Editing a minibinder against a GST N-terminal domain-containing protein

The target was a GST N-terminal domain-containing protein from Paracoccaceae, or possibly one domain of it. Its site combined a largely hydrophobic helical surface with loops bearing polar and charged side chains.

Target sequence: MLELIVYAPAFGLISGSPFAVKAMCMVANSGQEFRFNIQSDPRKQPKQKMPVLHHGTKIIPDSDQIRDYLESTFNLDFDANLAPQQRATSRAIIRMIEEHLYFAIYANRWQGDKHWAITREQFMGGAPKIIQVLVGNKIRKGAVQQLIGQGMGRHSPKEQLDRAQKDITAIADLLGSQKFLFGNAPTAADYSVAPMLEAAHSFPIANGMTDLVEAHPNLLAYIKRAHEEFYPDA

Starting minibinder, 82 residues: GREELLKAVQQLKDDFLKFAKMVSKNDLEQYKKDAKVLNKFFDKALKFVKDNDDLTIKEIISKIMAGVSKVIDEPFVHLFPM

Folding the sequences together gives this model.
Amino acid sequence: MLELIVYAPAFGLISGSPFAVKAMCMVANSGQEFRFNIQSDPRKQPKQKMPVLHHGTKIIPDSDQIRDYLESTFNLDFDANLAPQQRATSRAIIRMIEEHLYFAIYANRWQGDKHWAITREQFMGGAPKIIQVLVGNKIRKGAVQQLIGQGMGRHSPKEQLDRAQKDITAIADLLGSQKFLFGNAPTAADYSVAPMLEAAHSFPIANGMTDLVEAHPNLLAYIKRAHEEFYPDA
Amino acid sequence: GREELLKAVQQLKDDFLKFAKMVSKNDLEQYKKDAKVLNKFFDKALKFVKDNDDLTIKEIISKIMAGVSKVIDEPFVHLFPM
Repeated sequence: MLELIVYAPAFGLISGSPFAVKAMCMVANSGQEFRFNIQSDPRKQPKQKMPVLHHGTKIIPDSDQIRDYLESTFNLDFDANLAPQQRATSRAIIRMIEEHLYFAIYANRWQGDKHWAITREQFMGGAPKIIQVLVGNKIRKGAVQQLIGQGMGRHSPKEQLDRAQKDITAIADLLGSQKFLFGNAPTAADYSVAPMLEAAHSFPIANGMTDLVEAHPNLLAYIKRAHEEFYPDA
Repeated sequence: GREELLKAVQQLKDDFLKFAKMVSKNDLEQYKKDAKVLNKFFDKALKFVKDNDDLTIKEIISKIMAGVSKVIDEPFVHLFPM
């Protein structure tokens, strides 16, 4: 029995973190019995983040380590039908998505006052309003400092959207008319890319980031196809 | 006035305790740890309001809000995905 600890749904997504959704997809497609354990407080987790996989007494944090564990433990290869050059391209795509596009989405959710108010409601809407303001503002300050330290937070909103546009356009072109990034069946890159594109597209109001995904009909169809083909059932 | 400030601080305490319970809904031991920190801080804050006749209301609020910022760091600052 696999147990995956994940953040709660937010933004209309099955988890507020695209890394949690990636891990949910990998676990659901591992051929193993599983359950999802929704948590609010990451403090007890090994890296103070989610997703975290539990398998018996083993605790595996981080979506990349979770992939490695699933593949080695259950003799799986999410890239089984890919040639070495395709596997190399897959790694490059995953890094672009997780290490660059992700931070533009992060900035879109946390840096602007209008978008922050919506993000705060998504995560704290059940709390007393004064708590949302006091605790939320403190958490937001930390998030903005992380963005500045990472680098994306130093760019203007227009520059951030330009960077995101280039990444999203590259994905749209790599997908083309294919069902998935490397053909007719999903591979590891799809487990990273589909949740990230959905995170970019799914926000309670339309904005510059959601427009970037909306501009590509093949990406919209791809997100729907990902839900039909490899997202976990409710 | 001072009586209104005491009521506001008590309400803020109650709101923080409610939030700590929501965060640790299925973890009683974590809730007890967080509640102990919050009770300790707010009991001191209530006493501070009562004991400092020589400070303005504005000065008292400033000190309490600085302390609230610090008490948030321990139980809550790491919540939510980035």

All structures were computed, and every statement about binding rests on a prediction of interface quality rather than a measurement. Each variant was made from, and compared with, the working design, meaning the best one so far.

The first variant combined F19I and D73E. Binder Phe19, in helix 1, lay against target Met124, Ala127, Ile131 and Val135, while Asp73, in helix 3, formed a salt bridge with target Lys138. Predicted affinity was much lower. Glu73 kept the bridge, but Ile19 reached only Ala127, suggesting that the smaller side chain left this hydrophobic patch poorly covered.

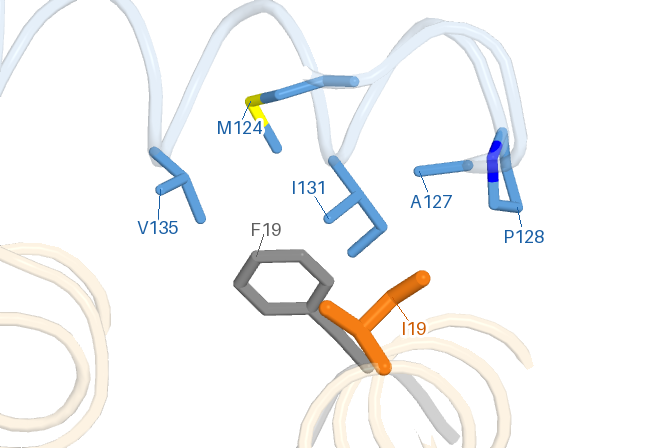
F19I, with the old side chain gray, the new one orange, and target residues including Met124, Ala127, Ile131 and Val135 blue. Throughout, dashed lines are the polar contacts of just the one model drawn; the description keeps to bonds found in a majority of the models.

Next came F19W, Q30F and S69M. Binder Phe19 covered the patch, Gln30 in helix 2 touched target Arg43 and Lys44, and Ser69 in helix 3 hydrogen-bonded to target Lys138. This was expected to be a far weaker binder. Trp19 retained the patch, Phe30 met target Asp41 and Arg43, and Met69 merely touched Lys138. The missing hydrogen bond or tryptophan's bulk may have contributed.

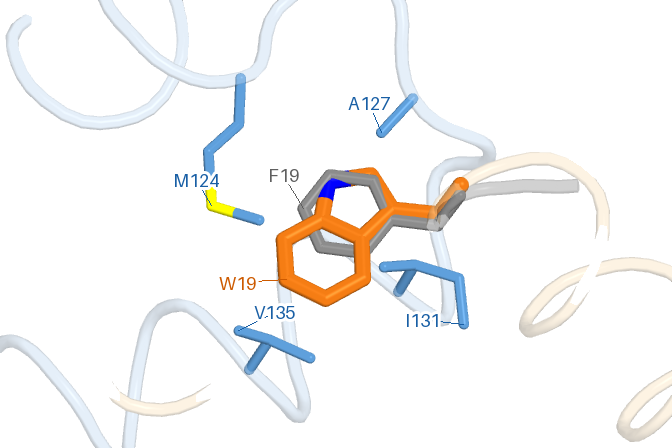
F19W beside target Met124, Ala127, Ile131 and Val135.

F16M, S69D and L79Q altered binder Phe16, which touched target Ile131, Leu134 and Val135 from helix 1; Ser69, bonded to target Lys138; and Leu79, which touched target Asp41 from the C-terminal tail. The edits were predicted to weaken binding. Asp69 gained a salt bridge and Gln79 stayed against Asp41, but Met16 kept only Ile131. Lost hydrophobic packing perhaps outweighed the new charge pair.

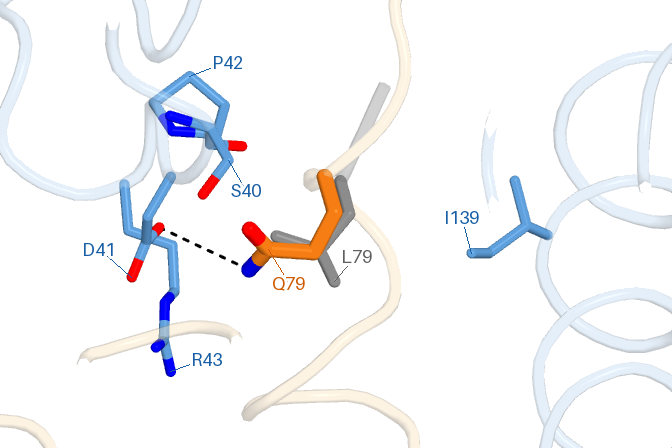
L79Q with target Ser40, Asp41, Pro42, Arg43 and Ile139.

F19M and I72Y replaced the ring on the patch and binder Ile72, which rested on target Leu134, Val135 and Lys138 from helix 3. Predicted affinity was lower. Met19 held only Ile131 and Val135, Tyr72 grazed target Arg43 and Lys138, and binder Asp73 lost its salt bridge. Both replacements seemed to fit the hydrophobic surface less well.

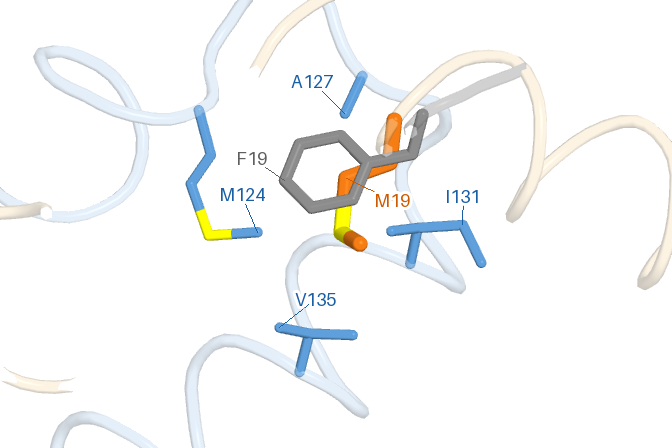
F19M against target Met124, Ala127, Ile131 and Val135.

I72F revisited that helix 3 contact, alongside P81F in the tail, where the proline touched target Tyr7, Gly16, Ser17 and Phe123. The pair was predicted to weaken binding greatly. Phe81 moved onto target Tyr106 and Trp110, with a backbone hydrogen bond to Tyr102. Phe72 scarcely reached Lys138, and binder Ser69 and Asp73 lost their bonds to that lysine, so a ring here may have displaced helix 3.

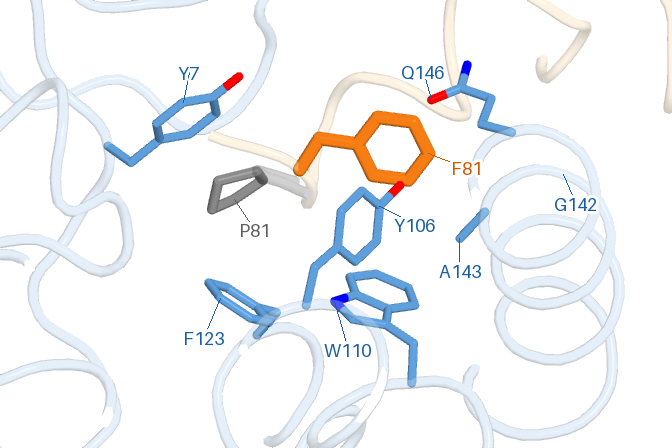
P81F among target Tyr7, Tyr106, Trp110 and Phe123.

S24A and P81Q changed the same proline and binder Ser24, which brushed target Arg43 from helix 1. Predicted affinity was higher, and this became the working design. Ala24 had no lasting contact, while Gln81 made a backbone hydrogen bond to target Tyr7. Binder Met82 left target Tyr106 and Trp110 for the proline's former site, and binder Lys25, Ser69 and Glu74 gained hydrogen bonds. This rearrangement may have helped, though neither edit was tested alone.

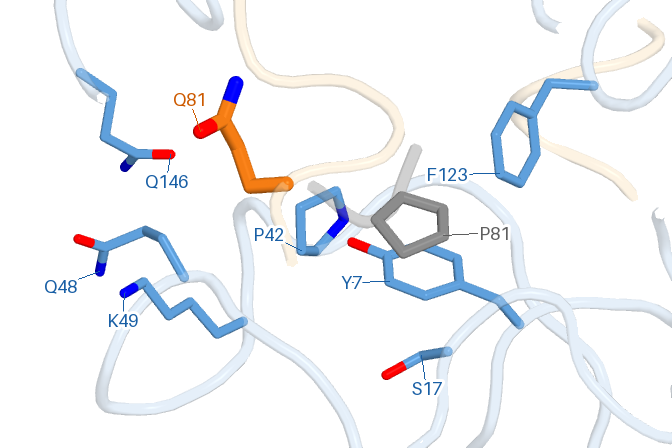
P81Q near target Tyr7, Ser17, Phe123 and Gln146.

F19L and Q81N then replaced the ring on the patch and the glutamine bonded to target Tyr7. A weaker binder was expected. Asn81 kept that bond and added others to target Gln48 and Gln146, but Leu19 lost Met124 and Ala127. The added polar contacts apparently could not make up for reduced packing.

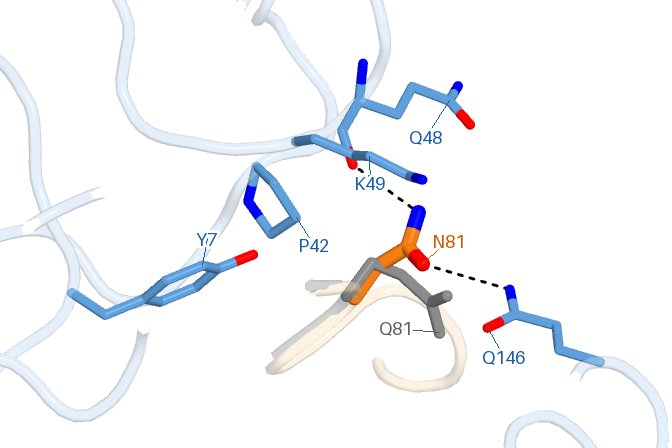
Q81N with target Tyr7, Gln48, Lys49 and Gln146.

D73A and L79M changed the aspartate paired with target Lys138 and the leucine now touching target Asp41 and Ile139. Predicted affinity was far lower. Ala73 touched target Val135, and Met79 only skimmed target Tyr7 and residues 40 to 42. Losing the salt bridge and loosening the tail were both plausible causes.

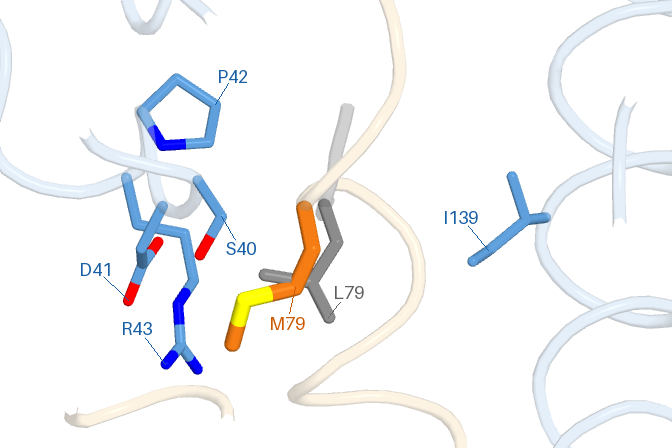
L79M beside target Ser40, Asp41, Pro42 and Ile139.

Another variant carried F19L, D27W and F76M. Binder Phe19 covered the patch, loop residue Asp27 formed a salt bridge with target Lys44, and Phe76 in helix 3 touched target Val135. These edits were predicted to weaken binding sharply. The binder could not be placed reliably, leaving no new contacts to explain the result.

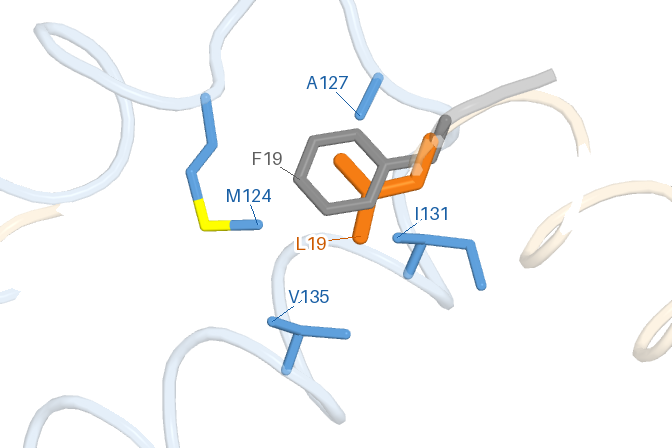
F19L with target Met124, Ala127, Ile131 and Val135.

L79I and M82I both lay in the tail, where Leu79 touched target Asp41 and Ile139, and Met82 touched target Tyr7, Gly16, Ser17 and Phe123. Predicted affinity was lower. Ile82 kept its neighbors and added a backbone hydrogen bond to target Tyr102, but Ile79 made only glancing contacts. Branching nearer the backbone may have suited position 79 poorly.

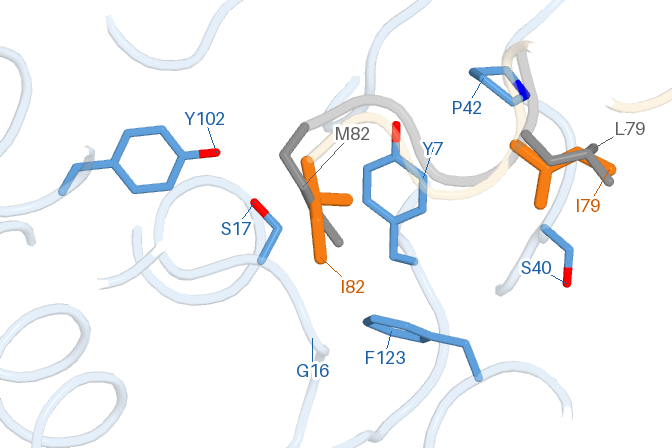
M82I and L79I among target Tyr7, Ser17, Pro42, Tyr102 and Phe123.

S69I and Q81A replaced residues hydrogen-bonded to target Lys138 and Tyr7, respectively. The variant was expected to be a weaker binder. Ala81 preserved the backbone bond, whereas Ile69 simply leaned on Lys138, and binder Glu74 lost its bond to target Arg43. Removing the serine hydroxyl was a possible cause.

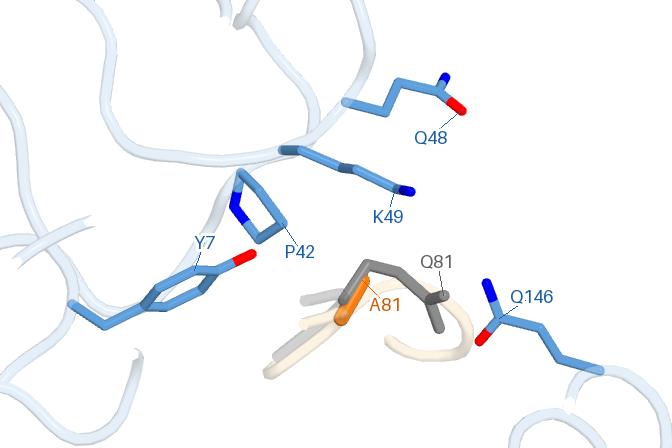
Q81A near target Tyr7, Gln48, Lys49 and Gln146.

F19V and D73Y changed the ring on the patch and the salt-bridge partner of target Lys138. Predicted affinity was much lower. No dependable binding arrangement emerged, so any role for the lost packing and charge remained conjecture.

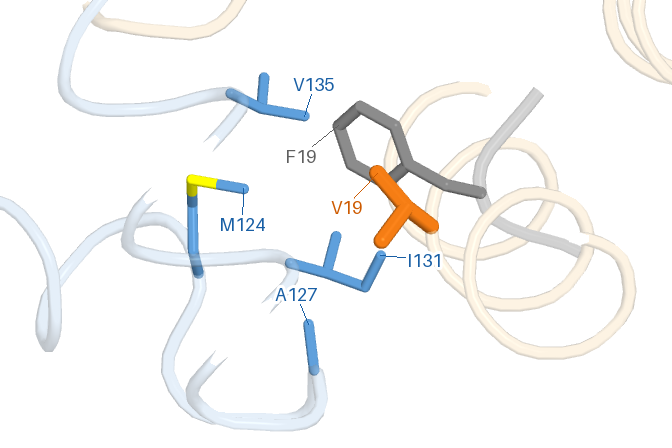
F19V with target Met124, Ala127, Ile131 and Val135.

Q30Y, D34T and P75L faced the target's charged loop. In helix 2, Gln30 touched target Lys44 and Asp34 formed a salt bridge with target Arg43, to which Pro75 in helix 3 made a backbone hydrogen bond. The edits were predicted to strengthen binding, and all entered the working design. Tyr30 lay against target Asp41, Thr34 had no stable partner, and Leu75 grazed Arg43. Binder Asp15, Lys18 and Val23 gained contacts, perhaps seating helix 1 better, but losses elsewhere left the reason unclear.

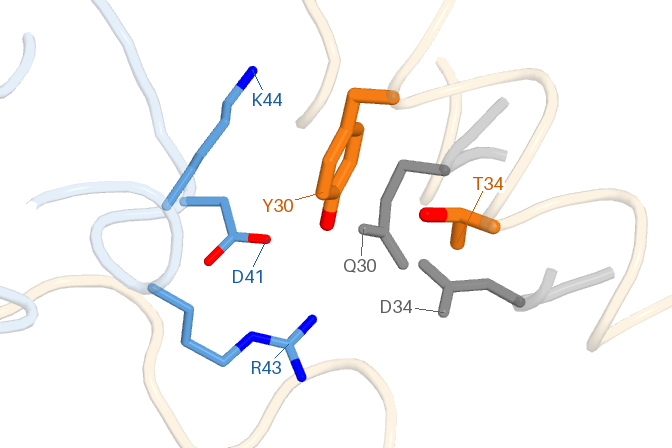
Q30Y and D34T beside target Asp41, Arg43 and Lys44.

F19Y and E74L altered the ring on the patch and binder Glu74, in helix 3, whose backbone bonded to target Arg43. Predicted affinity was essentially unchanged, and the working design stayed. Tyr19 kept Met124, Ala127 and Ile131, and Leu74 kept the bond. Tyrosine probably mimicked phenylalanine well enough, and a backbone bond needs no particular side chain.

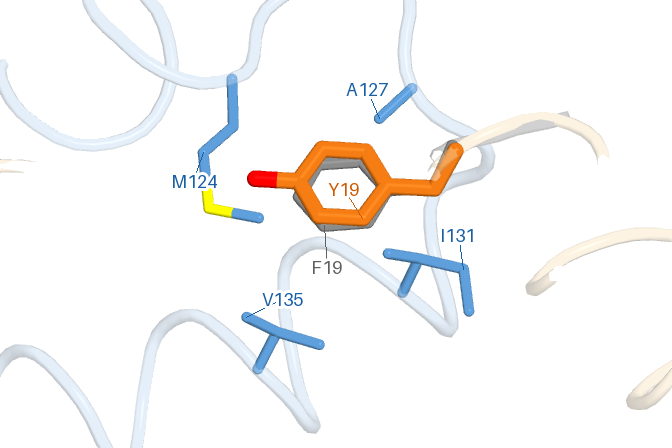
F19Y against target Met124, Ala127, Ile131 and Val135.

A24Q and T34D changed binder residues that lacked stable target contacts. This was expected to be a stronger binder, and both edits were kept. Gln24 hydrogen-bonded to target Asp41, Asp34 regained its salt bridge with target Arg43, and binder Tyr30 shifted onto Arg43 and Lys44. These gains presumably outweighed any repulsion between Asp34 and nearby Asp41.

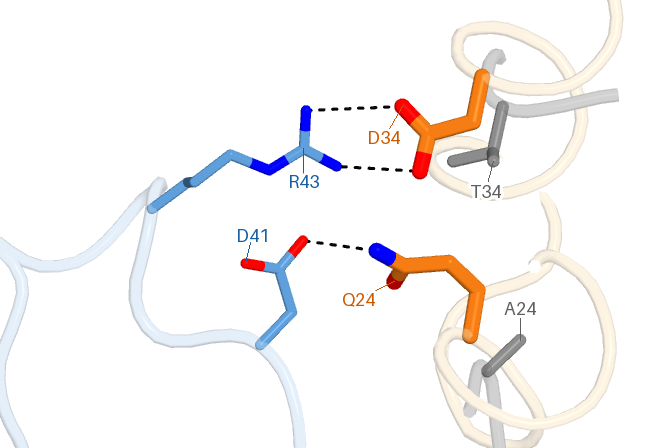
A24Q and T34D with target Asp41 and Arg43.

That variant was the best overall. It differed from the start by S24Q, Q30Y, P75L and P81Q, and had much higher predicted affinity and a confidently modelled interface.

Final sequence: GREELLKAVQQLKDDFLKFAKMVQKNDLEYYKKDAKVLNKFFDKALKFVKDNDDLTIKEIISKIMAGVSKVIDELFVHLFQM

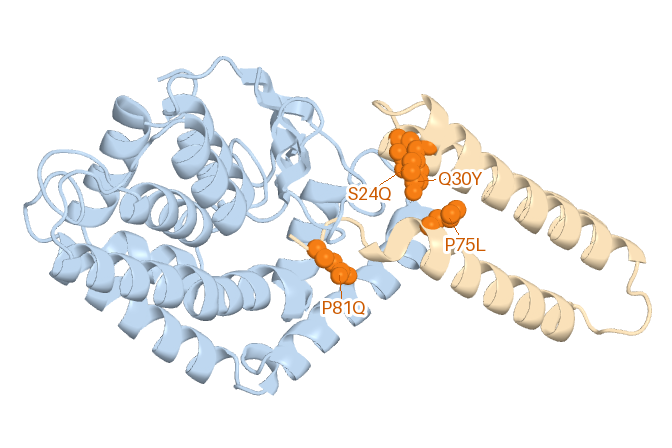
The final complex, with the target pale blue, the binder pale orange, and side chains that differ from the start as orange spheres.

Because edits always came in groups, preferences at single positions remained inferences. On the target's hydrophobic surface, the predictions favored a phenylalanine-sized ring at binder position 19, supported by Phe16 and Ile72. Tyrosine at 19 appeared tolerable, whereas every variant with an aliphatic residue or tryptophan there, or a ring at 72, had lower predicted affinity.

Around that core, the predictions favored polar partners: binder Ser69 and Asp73 for target Lys138, Gln24 for target Asp41, and Asp27, Tyr30 and Asp34 for target Arg43 and Lys44. In the binder's tail they favored Leu79, Gln81 and Met82, with the unedited Phe80 against target Trp110, Phe123, Met124 and Ile139. They argued against shrinking the hydrophobic anchors, replacing Leu79, or giving up the polar bonds to target Lys138.